User: An arginine stands just past a cysteine-bearing loop on my target, a sulfurtransferase from a Magnetococcales bacterium.

The target sequence: MNAVTAQELKSLINQSGVVLLDVREDEEVQKRPFEGVNLIHIPMQQVPANLKLLEDYKQIVVACVVGGRSAHVCEFLNTQGFDNVSNLIGGITAWEEQ

The starting 83-residue minibinder: MDEERLRILEELLREVERRASGELGFHVYAYLQIGFENGDPDLAERAYRRMSPATWRGFSRDERRLFRRILREFIRRMRRLEQ

The predicted pose of the binder on its target:
Amino acid sequence: MNAVTAQELKSLINQSGVVLLDVREDEEVQKRPFEGVNLIHIPMQQVPANLKLLEDYKQIVVACVVGGRSAHVCEFLNTQGFDNVSNLIGGITAWEEQ
Amino acid sequence: MDEERLRILEELLREVERRASGELGFHVYAYLQIGFENGDPDLAERAYRRMSPATWRGFSRDERRLFRRILREFIRRMRRLEQ
Repeated sequence: MNAVTAQELKSLINQSGVVLLDVREDEEVQKRPFEGVNLIHIPMQQVPANLKLLEDYKQIVVACVVGGRSAHVCEFLNTQGFDNVSNLIGGITAWEEQ
Repeated sequence: MDEERLRILEELLREVERRASGELGFHVYAYLQIGFENGDPDLAERAYRRMSPATWRGFSRDERRLFRRILREFIRRMRRLEQ
């Protein structure tokens, strides 16, 4: 499974075709939003029903609070044929420390 | 994160792996991790109560019973560790 650090994401996130997939619940996002990034928000349990929304990106970085849910989503997306997904190591917690 | 919280999470996830279909397992994993990652079992419970009716109807009766039992057990045990 591919992974990126928060520092690597900072360099990548504004490149064409790169998106952050935030898989946290609505309440978590409202309390602690990612700021300054190209973002799609799909709660983890809704990802299987929304794969179409993910088809047009060159790279997808998946994030949650600390990396657990997002790692599981990356594994799922790999089984669905996505080879362009990476886990954000340390999630929003690491991102906020930049 | 203390060792006991992780043990509870791992125990319940192993039970899910033994008893749940892949789709049910994916959902149960999500709700347990919401509570675990935030250190907040009440957040997991609130998220669960907001699950869409369409998603819920997609599970069988036995699957819904397993889901509720695992989540309630997780929340109960995590609350006991809050001091």

How do they meet?

Expert: Binder helix 2 lies against that arginine, target R69, and reaches a largely hydrophobic patch around target M44. Binder helix 3 faces the acidic target residues E25, E27 and E28. All structures and effects here are computed, with no experimental confirmation.

User: What are the binder replacements F26M and E37N likely to do to binding?

Expert: Likely diminish it greatly. Binder F26 rests on target M44, Q45, P48, H72 and F76, while binder E37 pairs with target R69 and hydrogen-bonds to nearby backbone. The variant cannot be placed reliably, so the start remains the working design.

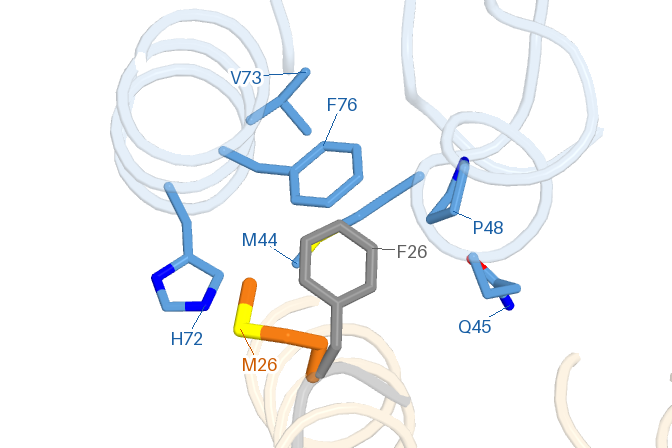
F26M overlaid on the earlier pose near target M44 and F76, with the old side chain gray, the new orange and target residues blue. Dashes in these pictures mark polar contacts in a single prediction; the text counts only contacts that most of the models share.

User: Will F26Y let the binder engage the target more strongly?

Expert: Yes, more strongly, by prediction. The ring keeps most of its packing and gains a hydrogen bond to the target M44 backbone, plausibly outweighing the one lost between binder Y31 and target Q45. This becomes the working design.

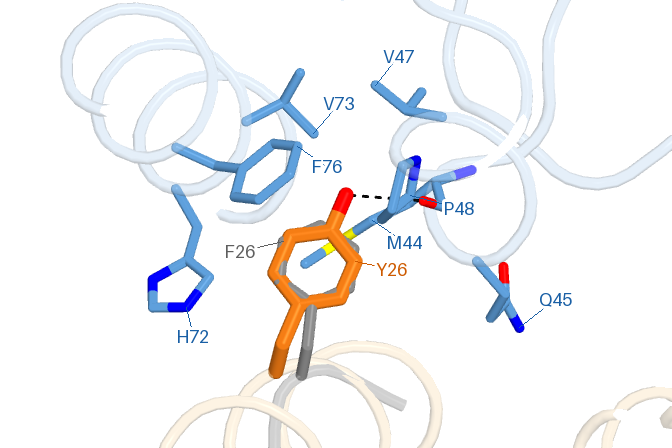
F26Y beside target M44, P48 and F76.

User: Is the Y26Q variant going to bind worse?

Expert: Yes, far worse in the model. Glutamine only grazes target H72, giving up tyrosine's packing and backbone bond. This patch seems to suit a large aromatic ring.

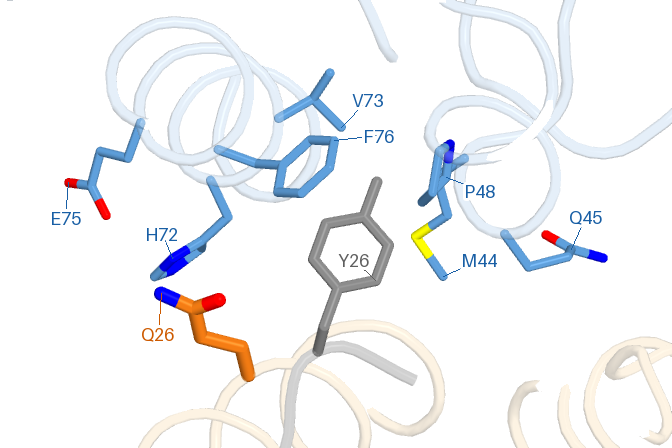
Y26Q near target M44, H72 and F76.

User: For my report, what is the expected effect of Y29W with Q33E?

Expert: Expected to diminish binding. Tryptophan keeps target H72 but loses tyrosine's contacts with target G68, while binder residue 33 still leans on target R69. Either replacement could be responsible.

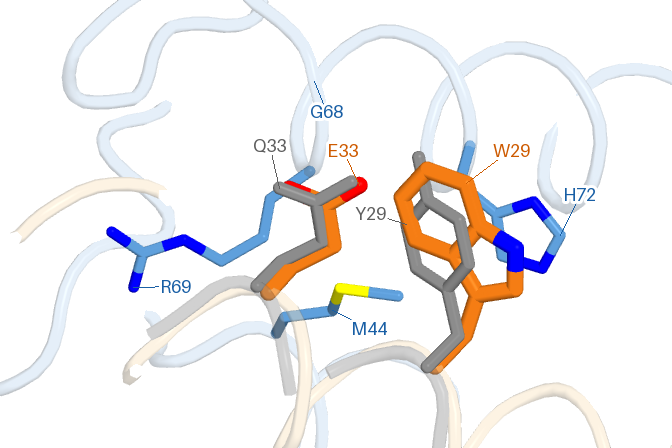
Y29W and Q33E with target G68, R69 and H72.

User: What are Q33K, E37Q and L43I likely to do?

Expert: Likely weaken binding sharply, and no dependable pose emerges. Removing an acid and adding a lysine beside the positive target R69 may be unfavorable, though the binder's contact with target E27 and E28 is altered too.

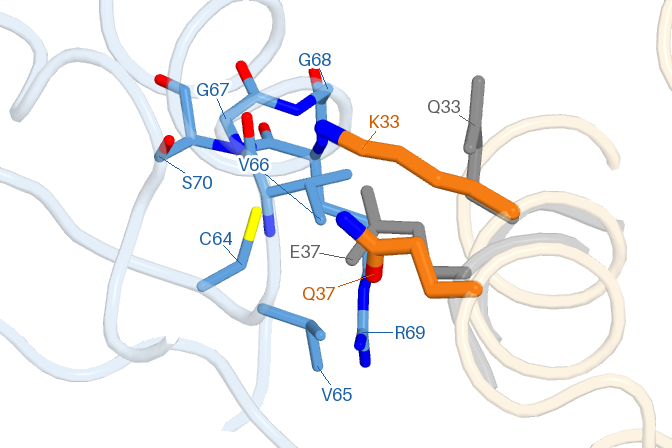
E37Q and Q33K overlaid on the earlier pose near target V66 and R69.

User: Will Y31P, E37D and N38Q strengthen engagement?

Expert: No, predicted binding is much weaker, with the binder's placement uncertain. Proline may disrupt helix 2, the shorter aspartate may miss the target backbone, and N38Q changes a hydrogen-bond partner of target E28.

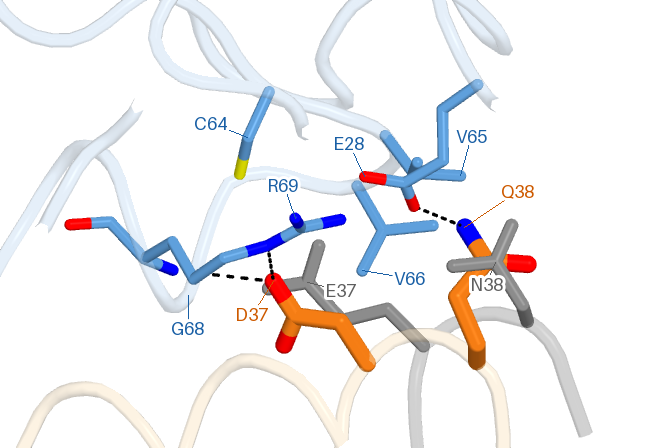
E37D and N38Q with target E28, V66 and R69.

User: Is the Y31L, Q33Y, E37A variant going to bind worse?

Expert: Yes, far worse by prediction, with no trustworthy arrangement to inspect. Alanine cannot supply glutamate's salt bridge to target R69 or its hydrogen bonds, although the other replacements may contribute.

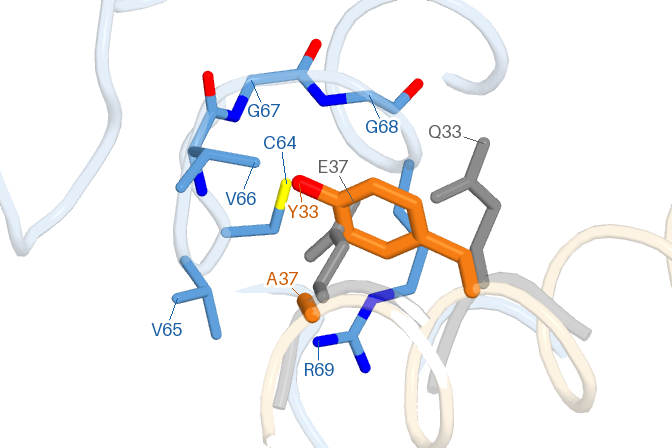
E37A and Q33Y overlaid on the earlier pose near target G68 and R69.

User: Briefly, what is the expected effect of H27Q, Y31F and Q33G?

Expert: Expected to enhance binding. Target Q45 gains hydrogen bonds from binder Q27, to its backbone, and from binder T55, while phenylalanine preserves the ring contact there. Glycine nearly lets go of target R69, which binder Y29 now touches while losing its bond to target G68. Credit cannot be divided, and all three enter the working design.

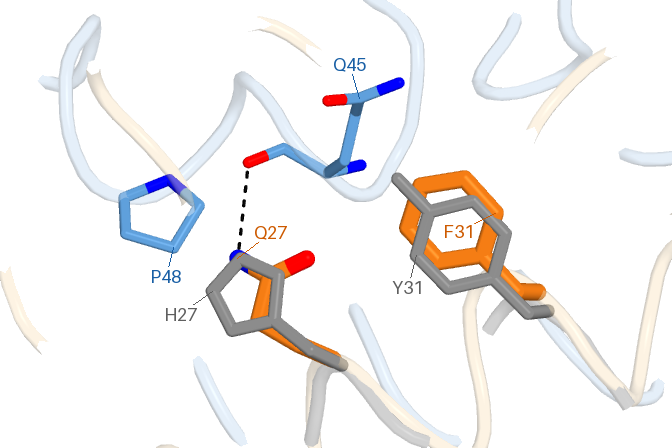
H27Q and Y31F beside target Q45 and P48.

User: What are I34L, E37D and R46E likely to do?

Expert: Likely diminish binding greatly. Aspartate keeps the salt bridge to target R69 but loses the backbone bonds to target V65, G68 and R69, suggesting that reach matters alongside charge. Leucine also leaves target R69, and R46E removes a salt bridge to target E27.

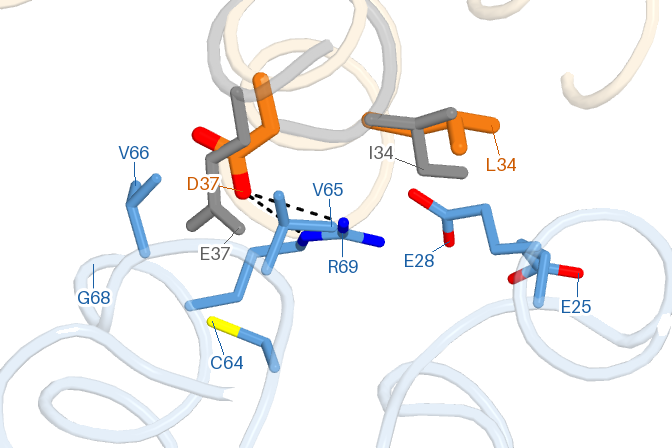
E37D and I34L with target E25, V65 and R69.

User: Will A47S make the binder hold more strongly?

Expert: No, about as strongly in the model. Both small side chains sit against target E25, and the working design keeps alanine.

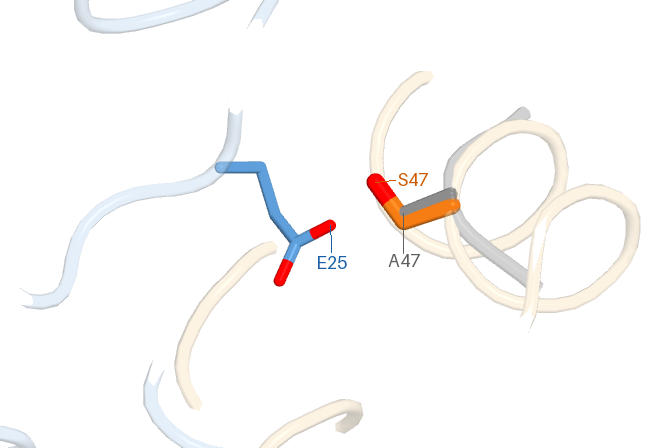
A47S beside target E25.

User: Is the A30L, M51L, S52R variant going to bind worse?

Expert: Yes, it is predicted to be far worse. Both leucines touch target Q45, while binder Q27 and F31 lose their packing there and the arginine finds no stable partner. Added bulk may crowd that spot.

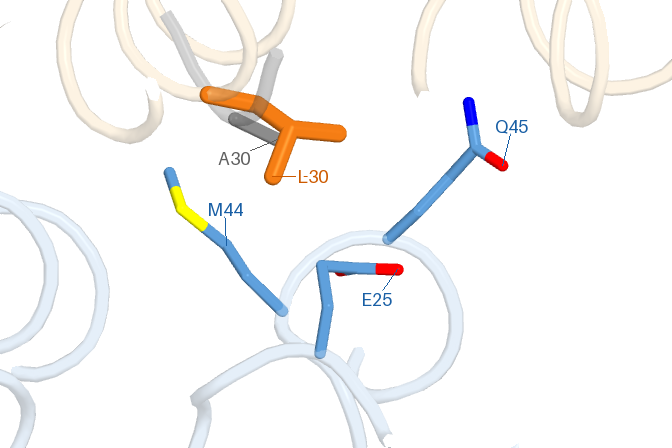
A30L with target E25, M44 and Q45.

User: What effect should I expect from Y26H, A30Q and F31L?

Expert: A large expected loss of binding. The variant has no reliable pose. Losing tyrosine and phenylalanine while enlarging alanine may spoil the fit around target M44 and Q45.

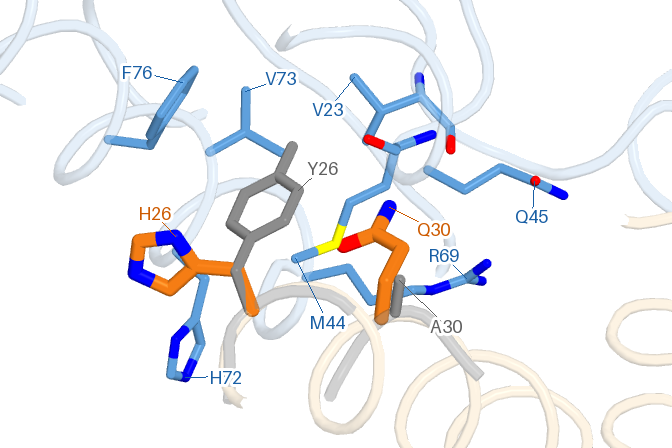
Y26H and A30Q overlaid on the earlier pose near target M44, Q45 and F76.

User: What is A47S with W56M likely to do?

Expert: Likely enhance binding, and both join the working design. Binder S47 still meets target E25, and binder A30 and S52 gain contact with target Q45 and Q46, respectively. Since A47S alone changes little, W56M appears to matter, perhaps jointly with it. Neither side chain at binder position 56 steadily touches the target, so the effect may be indirect.

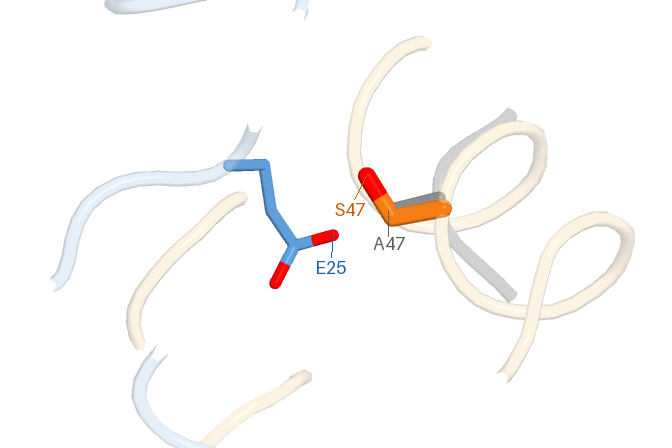
A47S next to target E25.

User: Will L9A, E23Q and I34P strengthen engagement?

Expert: No, modelled binding is much weaker. Binder positions 9 and 23 have no lasting target contact, and proline still touches target E25 and R69. Binder Q27 loses target Q45, however, perhaps because helix 2 is distorted.

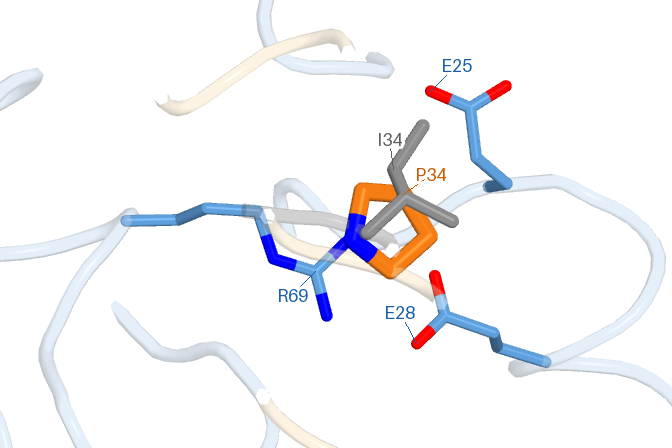
I34P with target E25, E28 and R69.

User: Is the L13A, Y29H, G35L variant going to bind worse?

Expert: Yes, far worse by prediction. Histidine keeps target H72 but loses target G68 and R69. The other replacements make no steady contact across the interface and might disturb the binder's own packing.

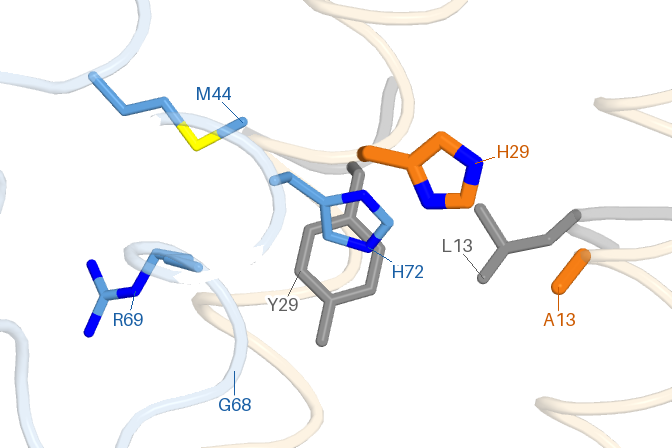
Y29H and L13A with target G68, R69 and H72.

User: For my report, what is the expected effect of I34P alone?

Expert: Expected to diminish binding, though less than with L9A and E23Q. Contact with target E25 and R69 persists, but binder E37 loses its bond to the target G68 backbone. Proline lacks the amide hydrogen a helix uses, so it may unsettle this turn.

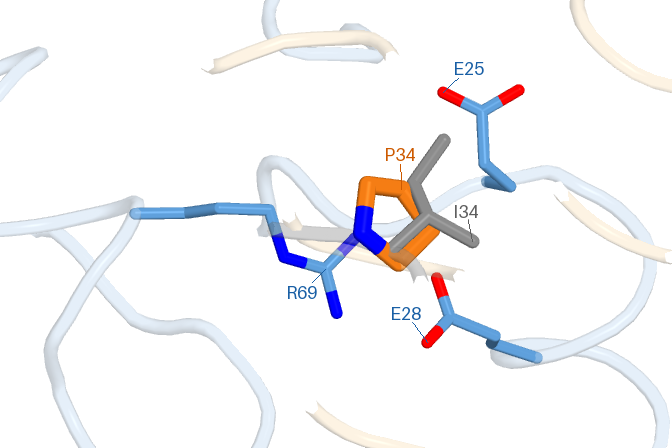
I34P beside target E25 and R69.

User: What is Y29H alone likely to do?

Expert: Likely nothing much, so tyrosine stays. Histidine keeps target H72 and trades target G68 and R69 for M44. The earlier large loss therefore seems to require L13A, G35L or both.

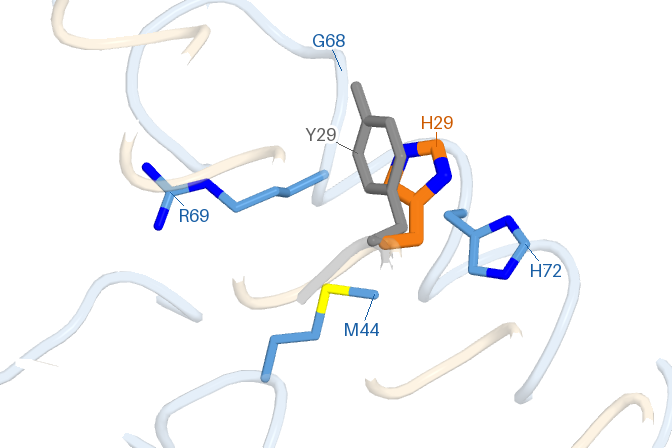
Y29H near target M44 and H72.

User: Will Y26K and Q27L let the binder engage more strongly?

Expert: No, far less strongly in the model, and the pose moves. Lysine pairs with target E75 and leucine meets target H72, while the backbone bonds to target M44 and Q45 disappear. The new salt bridge apparently cannot compensate.

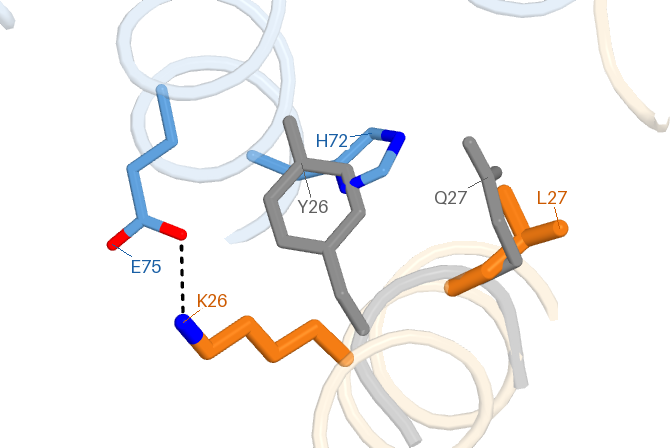
Y26K and Q27L near target H72 and E75, with the old binder overlaid on the new pose.

User: Is the R64Q variant going to bind worse?

Expert: No, about equally, by prediction. This position on binder helix 4 has no consistent target contact with either side chain, and arginine stays.

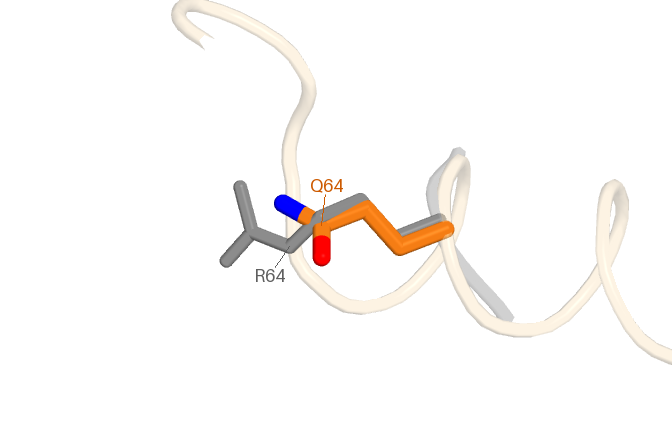
R64Q, with no target residue near enough to draw.

User: Which design comes out best overall?

Expert: The one carrying F26Y, H27Q, Y31F, Q33G, A47S and W56M, predicted to bind far better than the start, with a confidently modelled interface.

Its sequence: MDEERLRILEELLREVERRASGELGYQVYAFLGIGFENGDPDLAERSYRRMSPATMRGFSRDERRLFRRILREFIRRMRRLEQ

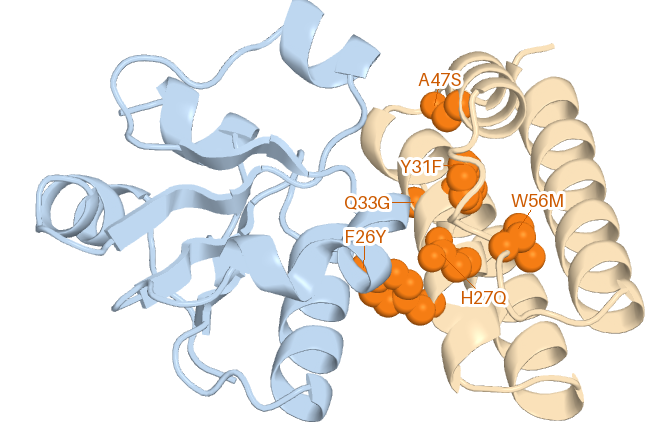
The final complex, with the target pale blue, the binder pale orange and side chains that differ from the start as orange spheres.

User: What does this target want from a binder?

Expert: The predictions favor two anchors on binder helix 2. One is tyrosine at 26, covering target M44, P48, V73 and F76 and bonding to the backbone. The other appears to be glutamate at 37, pairing with target R69 while reaching the backbone of target V65, G68 and R69. Every variant replacing it fares much worse, though none changes it alone.

Around these, they favor binder Q27, a small residue at 30 and a ring at 31 against target Q45, plus tyrosine or histidine at 29 against target H72. Binder I34 rests on target E25 and R69, and binder R46 and R50 complement target E27. They disfavor proline in helix 2 and flexible polar side chains at 26. Less certainly, since the evidence comes from combined replacements, they also disfavor bulk at 30 and a shortened or neutral side chain at 37.